User: Which surface of the target, a MoaD/ThiS family protein from Chloroflexota, does this minibinder cover?

Target: MNIHLRLHGRLRDKLPAVQKGRVVLVLPEGATAAEVLAAVGLQDEYVLLAINEEHESELSQALQEGDSVEVFLPSAGG

Starting binder: SLRQKILRKEAKKIMRKILKVLEEYQNKKIGDKEANKKLSELGDELEEVAHEMEGKDQEDVGQVVFFALMAARFKKGKKEFVKTAIKLIEKLL

This is the structural model for those sequences.
Amino acid sequence: MNIHLRLHGRLRDKLPAVQKGRVVLVLPEGATAAEVLAAVGLQDEYVLLAINEEHESELSQALQEGDSVEVFLPSAGG
Amino acid sequence: SLRQKILRKEAKKIMRKILKVLEEYQNKKIGDKEANKKLSELGDELEEVAHEMEGKDQEDVGQVVFFALMAARFKKGKKEFVKTAIKLIEKLL
């Protein structure tokens, strides 16, 4: 199953700069948003997710082939 | 540095464009679909500039990117994201 991941802001530093925060993850069928975050080392971070351009807060949501996942760091009152 | 001065000037140019779109949306001159498309394109452009900036500049411009893209991605809370983005841009211009 191919998942189109896009990391925003400082999260882009987890990928080589030439990728501009974008990568296609190959994950097992039925993989969840939590597994996407774990694949890029974000399992312990408070992040906001947009799945197919909509806000999603459930990490247990099963993804589908070709889903787009965008990850943002929340504005930390700063 | 000269590079950071150039990046700040470029960021302000893009932020003025974002501000215009946000104000047009807030004043109902454009609808959701047009606003989302323009904010997505401009937010992506600004994100590339912000990534090259340093320190507080990167943080400040990055916040504009965040709220512009949140406004483009989410229907719930969109008006609040729009308001916040306007406020941030006006502070930085």

Model: The binder's second helix faces a basic patch around target R6, H8 and R12. Its third helix lies across target strand residues L48, E70 and F72 and the loop carrying P74 and S75. All structures and outcomes here are computed, not measured.

User: Would mutating the binder from H to D at position 51 hurt how it sticks?

Model: Yes, it's predicted to hurt. Binder H51, in the second helix, rests against target R12. The mutant has no reliable modelled placement, so its contacts cannot explain the loss.

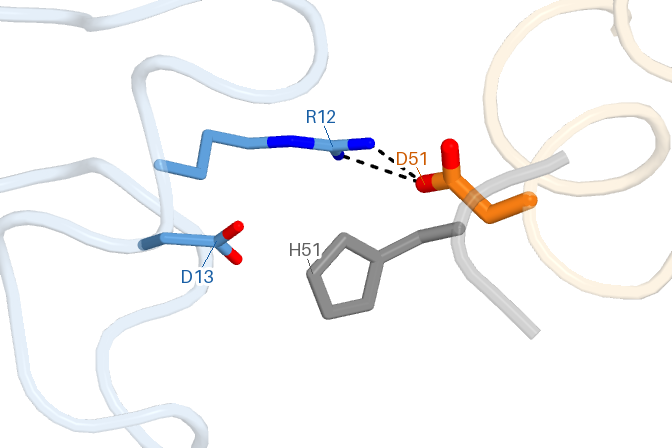
H to D at position 51, with the old side chain gray, the new one orange and target R12 and D13 blue. The close-ups each come from a single predicted structure, whose polar contacts are dashed; the discussion ignores those that don't recur across predictions.

User: Do E to N at position 47 and F to M at position 66 together improve recognition?

Model: No, predicted recognition worsens. Binder E47 pairs with target R6 and hydrogen-bonds to H8 and the G9 backbone, while binder F66 lies against target P74 and S75. The mutant's placement is uncertain, and neither mutation can be blamed alone.

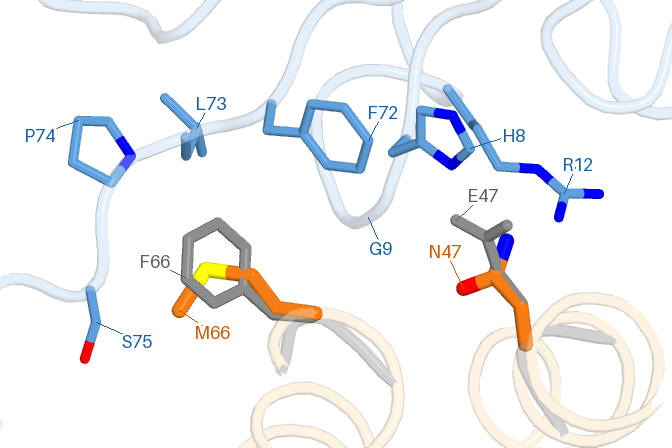
E to N at position 47 and F to M at position 66, overlaid on the parent's pose, near target H8, G9, P74 and S75.

User: How does E to W at position 48 affect the bound state?

Model: It is predicted to be destabilised. Losing binder E48's salt bridge to target R12 may matter, but where the mutant sits is unclear.

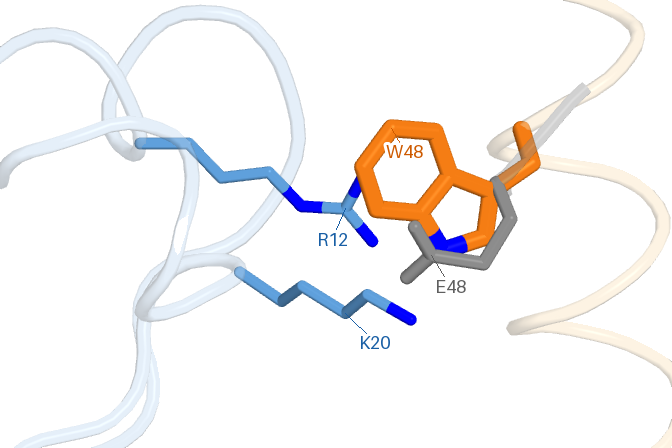
E to W at position 48, with target R12 and K20.

User: Would F to Q at position 66 hurt binding?

Model: No, it's predicted to help, actually. This third-helix residue leaves target P74 and S75 to touch H8 and hydrogen-bond to the L73 backbone. That bond, impossible for a phenyl ring, may explain the gain. Binder E47 also trades target H8 and G9 for a salt bridge with R22, while binder H51 and F74 reach target K20 and L48, respectively. This mutant becomes the parent sequence.

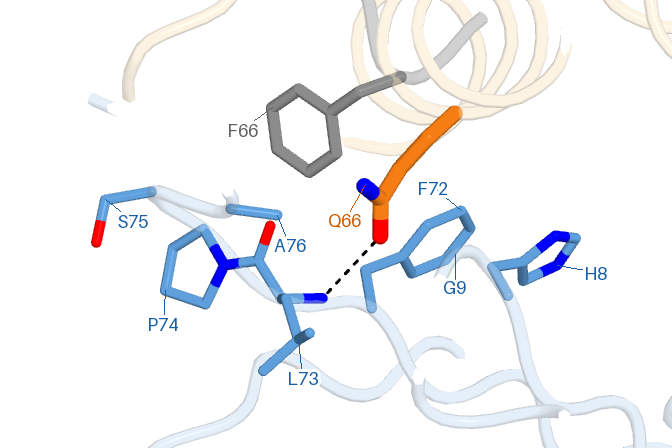
F to Q at position 66, with target H8, L73, P74 and S75.

User: Does pairing H to D at position 51 with L to M at position 69 improve recognition?

Model: Yes, predicted recognition improves, and both mutations join the parent sequence. Binder D51 keeps the contact with target K20 and adds a salt bridge to R12. Binder M69 retains target F72 and also reaches H8. Since D51 alone fares worse in the starting binder, its value may depend on context, or M69 may supply the gain.

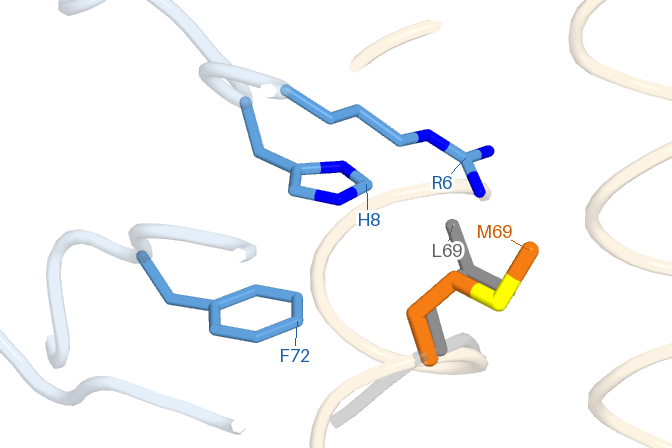
L to M at position 69, with target R6, H8 and F72.

User: What does G to L at position 62 do to the bound state?

Model: It is greatly stabilised in the predictions. Binder G62, in the third helix, has no lasting target contact, whereas leucine leans on target R12. It plausibly covers the arginine's hydrocarbon stem, and it also favors a helix more than glycine does. The parent sequence now includes L62.

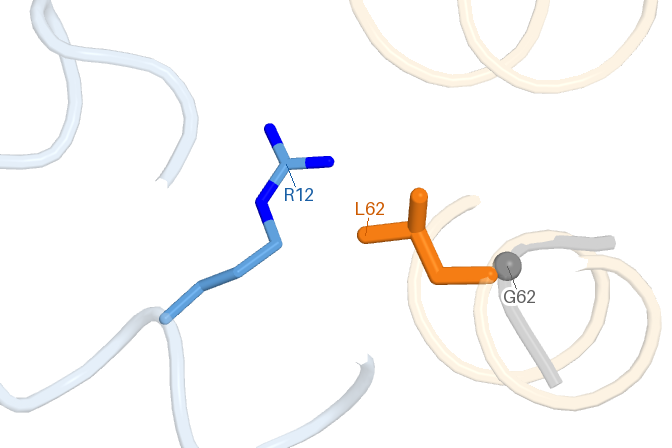
G to L at position 62, with target R12.

User: Would L to Q at position 62 weaken the binder's hold?

Model: Yes, a weaker hold is expected, so L62 stays. Glutamine still touches target R12, suggesting that leucine's nonpolar character matters beyond simply reaching that residue.

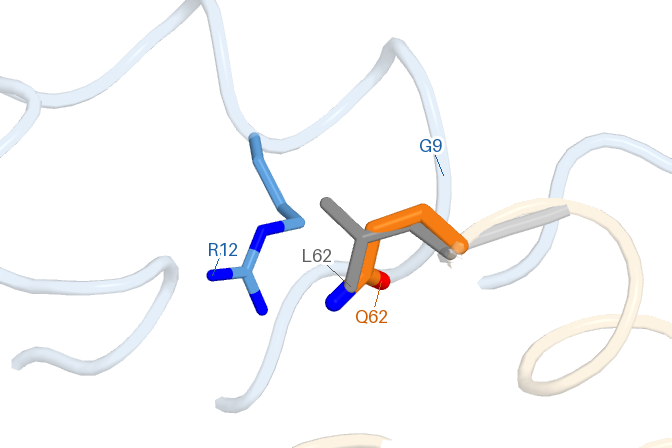
L to Q at position 62, with target G9 and R12.

User: Does R to F at position 73 confer better recognition?

Model: No, predicted recognition worsens sharply. Binder R73, ending the third helix, forms salt bridges with target E53 and E70 despite the nearby positive R6. Phenylalanine preserves packing against target A50, E53 and F72 but cannot pair with the acids, which probably explains the cost.

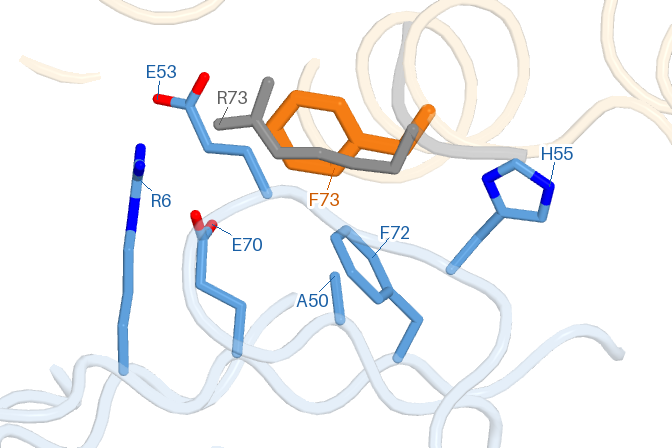
R to F at position 73, with target A50, E53, E70 and F72.

User: How would you characterise the bound state with M to Q at position 69 and R to K at position 73?

Model: It is modelled as less stable. Binder Q69 still meets target H8 and F72, though with a more polar group. Binder K73 keeps the salt bridge to target E70 and gains a backbone hydrogen bond with H55, but loses A50 and E53. Either mutation could be responsible.

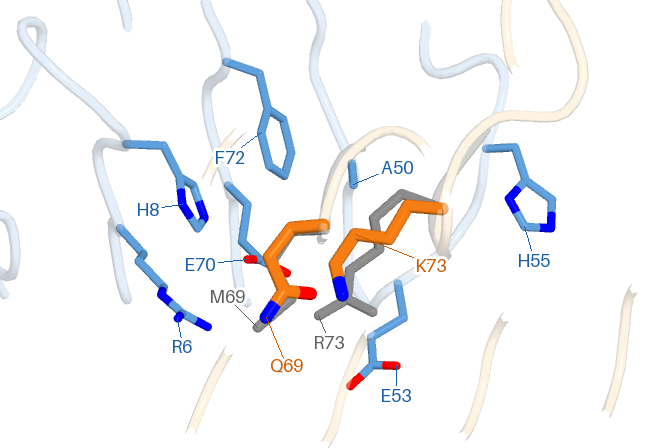
M to Q at position 69 and R to K at position 73, with target H8, E53, E70 and F72.

User: Would E to F at position 47 hurt how the binder sticks?

Model: Yes, it's predicted to hurt. In the parent sequence, E47 forms salt bridges with target R6, R12 and R22. The ring touches those arginines and H8 without offsetting their charge. A new bridge from binder D51 to target R22 apparently cannot compensate, and binder R73 loses its bridge to target E53.

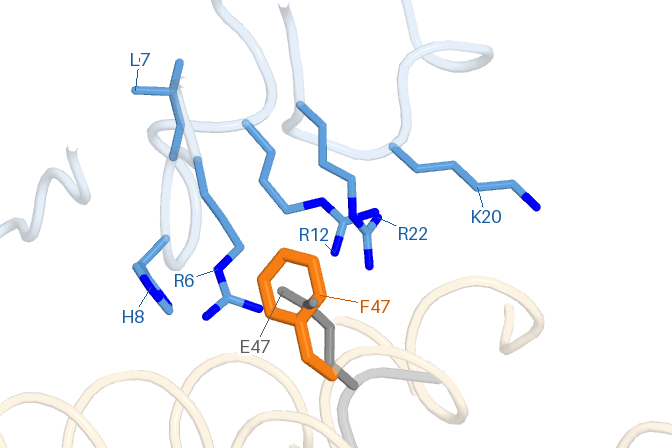
E to F at position 47, with target R6, H8, R12 and R22.

User: Is the target better recognised with M to R at position 70?

Model: No, computed recognition is far worse. Like methionine, arginine lies against target F72 and P74, and it adds hydrogen bonds to the L73 and P74 backbone. However, binder Q66 and F81 lose their packing against target L73 and L48, respectively. Placing a charge on this nonpolar patch may cost more than the bonds repay.

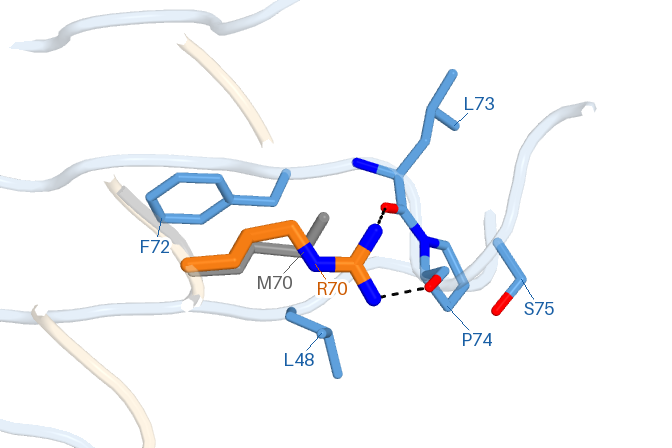
M to R at position 70, with target L48, F72, L73 and P74.

User: What is the impact of R to H at position 73 on the bound state?

Model: Destabilisation is predicted. Histidine still contacts target A50, E53 and F72, but a hydrogen bond to E70 replaces the salt bridges. Being shorter and mostly neutral, it probably suits these acids less well.

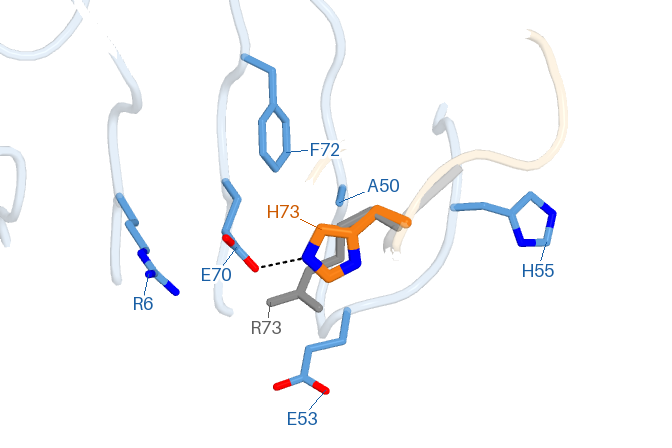
R to H at position 73, with target A50, E53, E70 and F72.

User: Would Q to I at position 63 hurt binding?

Model: No, no real effect is predicted. Binder Q63 only grazes target S75 and A76, and isoleucine makes no persistent contact, so there seems little to lose locally. The parent sequence keeps Q63.

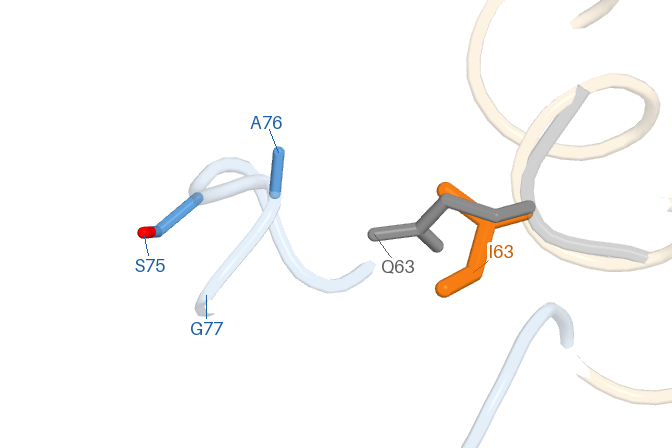
Q to I at position 63, with target S75, A76 and G77.

User: Does F to D at position 74 improve recognition?

Model: No, predicted recognition is about the same, so F74 stays. This binder loop residue goes from touching target L48, L49 and F72 to touching L48 and H55. Binder R73 loses its bridge to target E53 but gains a backbone hydrogen bond with H55, and binder F81 reaches target P74. These shifts may cancel out.

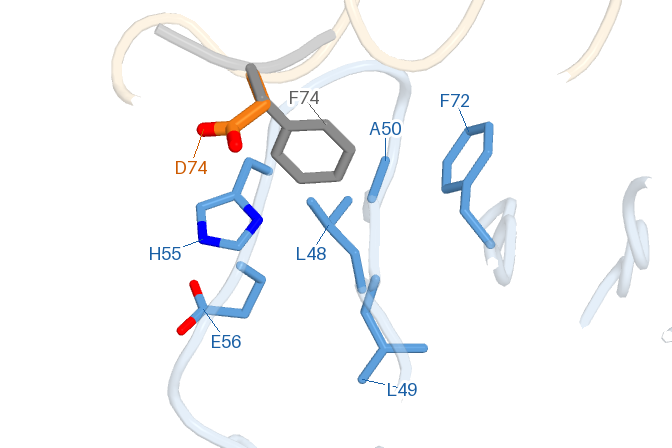
F to D at position 74, with target L48, L49, H55 and F72.

User: How does the bound state respond to D to E at position 51 plus Q to N at position 66?

Model: It is expected to be destabilised. Binder E51 preserves the contacts with target R12 and K20. The shorter binder N66 retains target H8 and the L73 backbone bond but stops packing against F72 and L73, while binder E52 loses its salt bridge to target K20. Either loss could matter, and the mutations' effects cannot be separated.

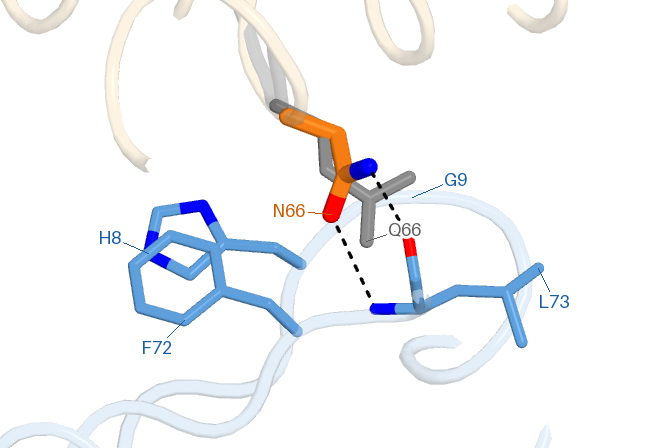
Q to N at position 66, with target H8, G9, F72 and L73.

User: Would K to R at position 75 loosen the binder's hold?

Model: No, the predicted hold is essentially unchanged, and K75 stays. In this binder loop, lysine just brushes target H55. Arginine rests against it more fully, apparently to little benefit.

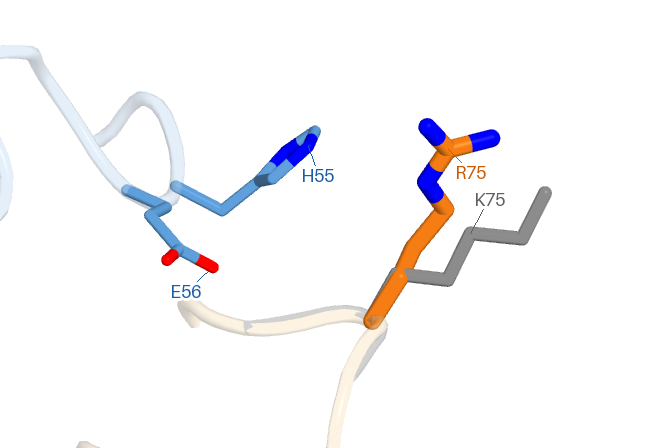
K to R at position 75, with target H55 and E56.

User: Which design comes out best overall?

Model: It carries H to D at position 51, G to L at position 62, F to Q at position 66 and L to M at position 69. It is predicted to bind far better than the starting binder, with a confidently modelled interface.

Final binder: SLRQKILRKEAKKIMRKILKVLEEYQNKKIGDKEANKKLSELGDELEEVADEMEGKDQEDVLQVVQFAMMAARFKKGKKEFVKTAIKLIEKLL

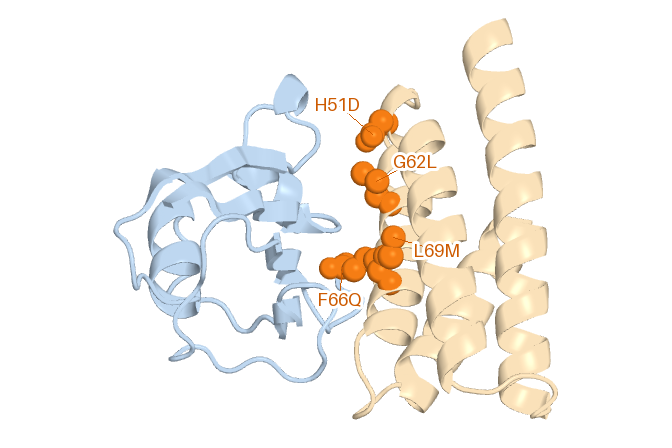
The whole final complex, with the target pale blue, the binder pale orange and side chains that differ from the start as orange spheres.

User: What does this target want from a binder?

Model: The predictions favor an acidic second helix facing target R6, R12, K20 and R22. Binder E47 has the clearest support, while D44, D51 and E52 also form salt bridges, though D51 is favored only alongside other mutations.

On the third helix, they favor leucine at 62 against target R12, glutamine at 66 reaching the target L73 backbone, nonpolar methionines at 69 and 70 around target F72, and arginine at 73 beside target E53 and E70. Binder positions 63, 74 and 75 tolerate the replacements tried.

They disfavor replacing the charges at binder positions 47, 48 or 73 with aromatic rings, having glycine or polar glutamine at 62, and putting a positive charge at 70, even one that adds hydrogen bonds.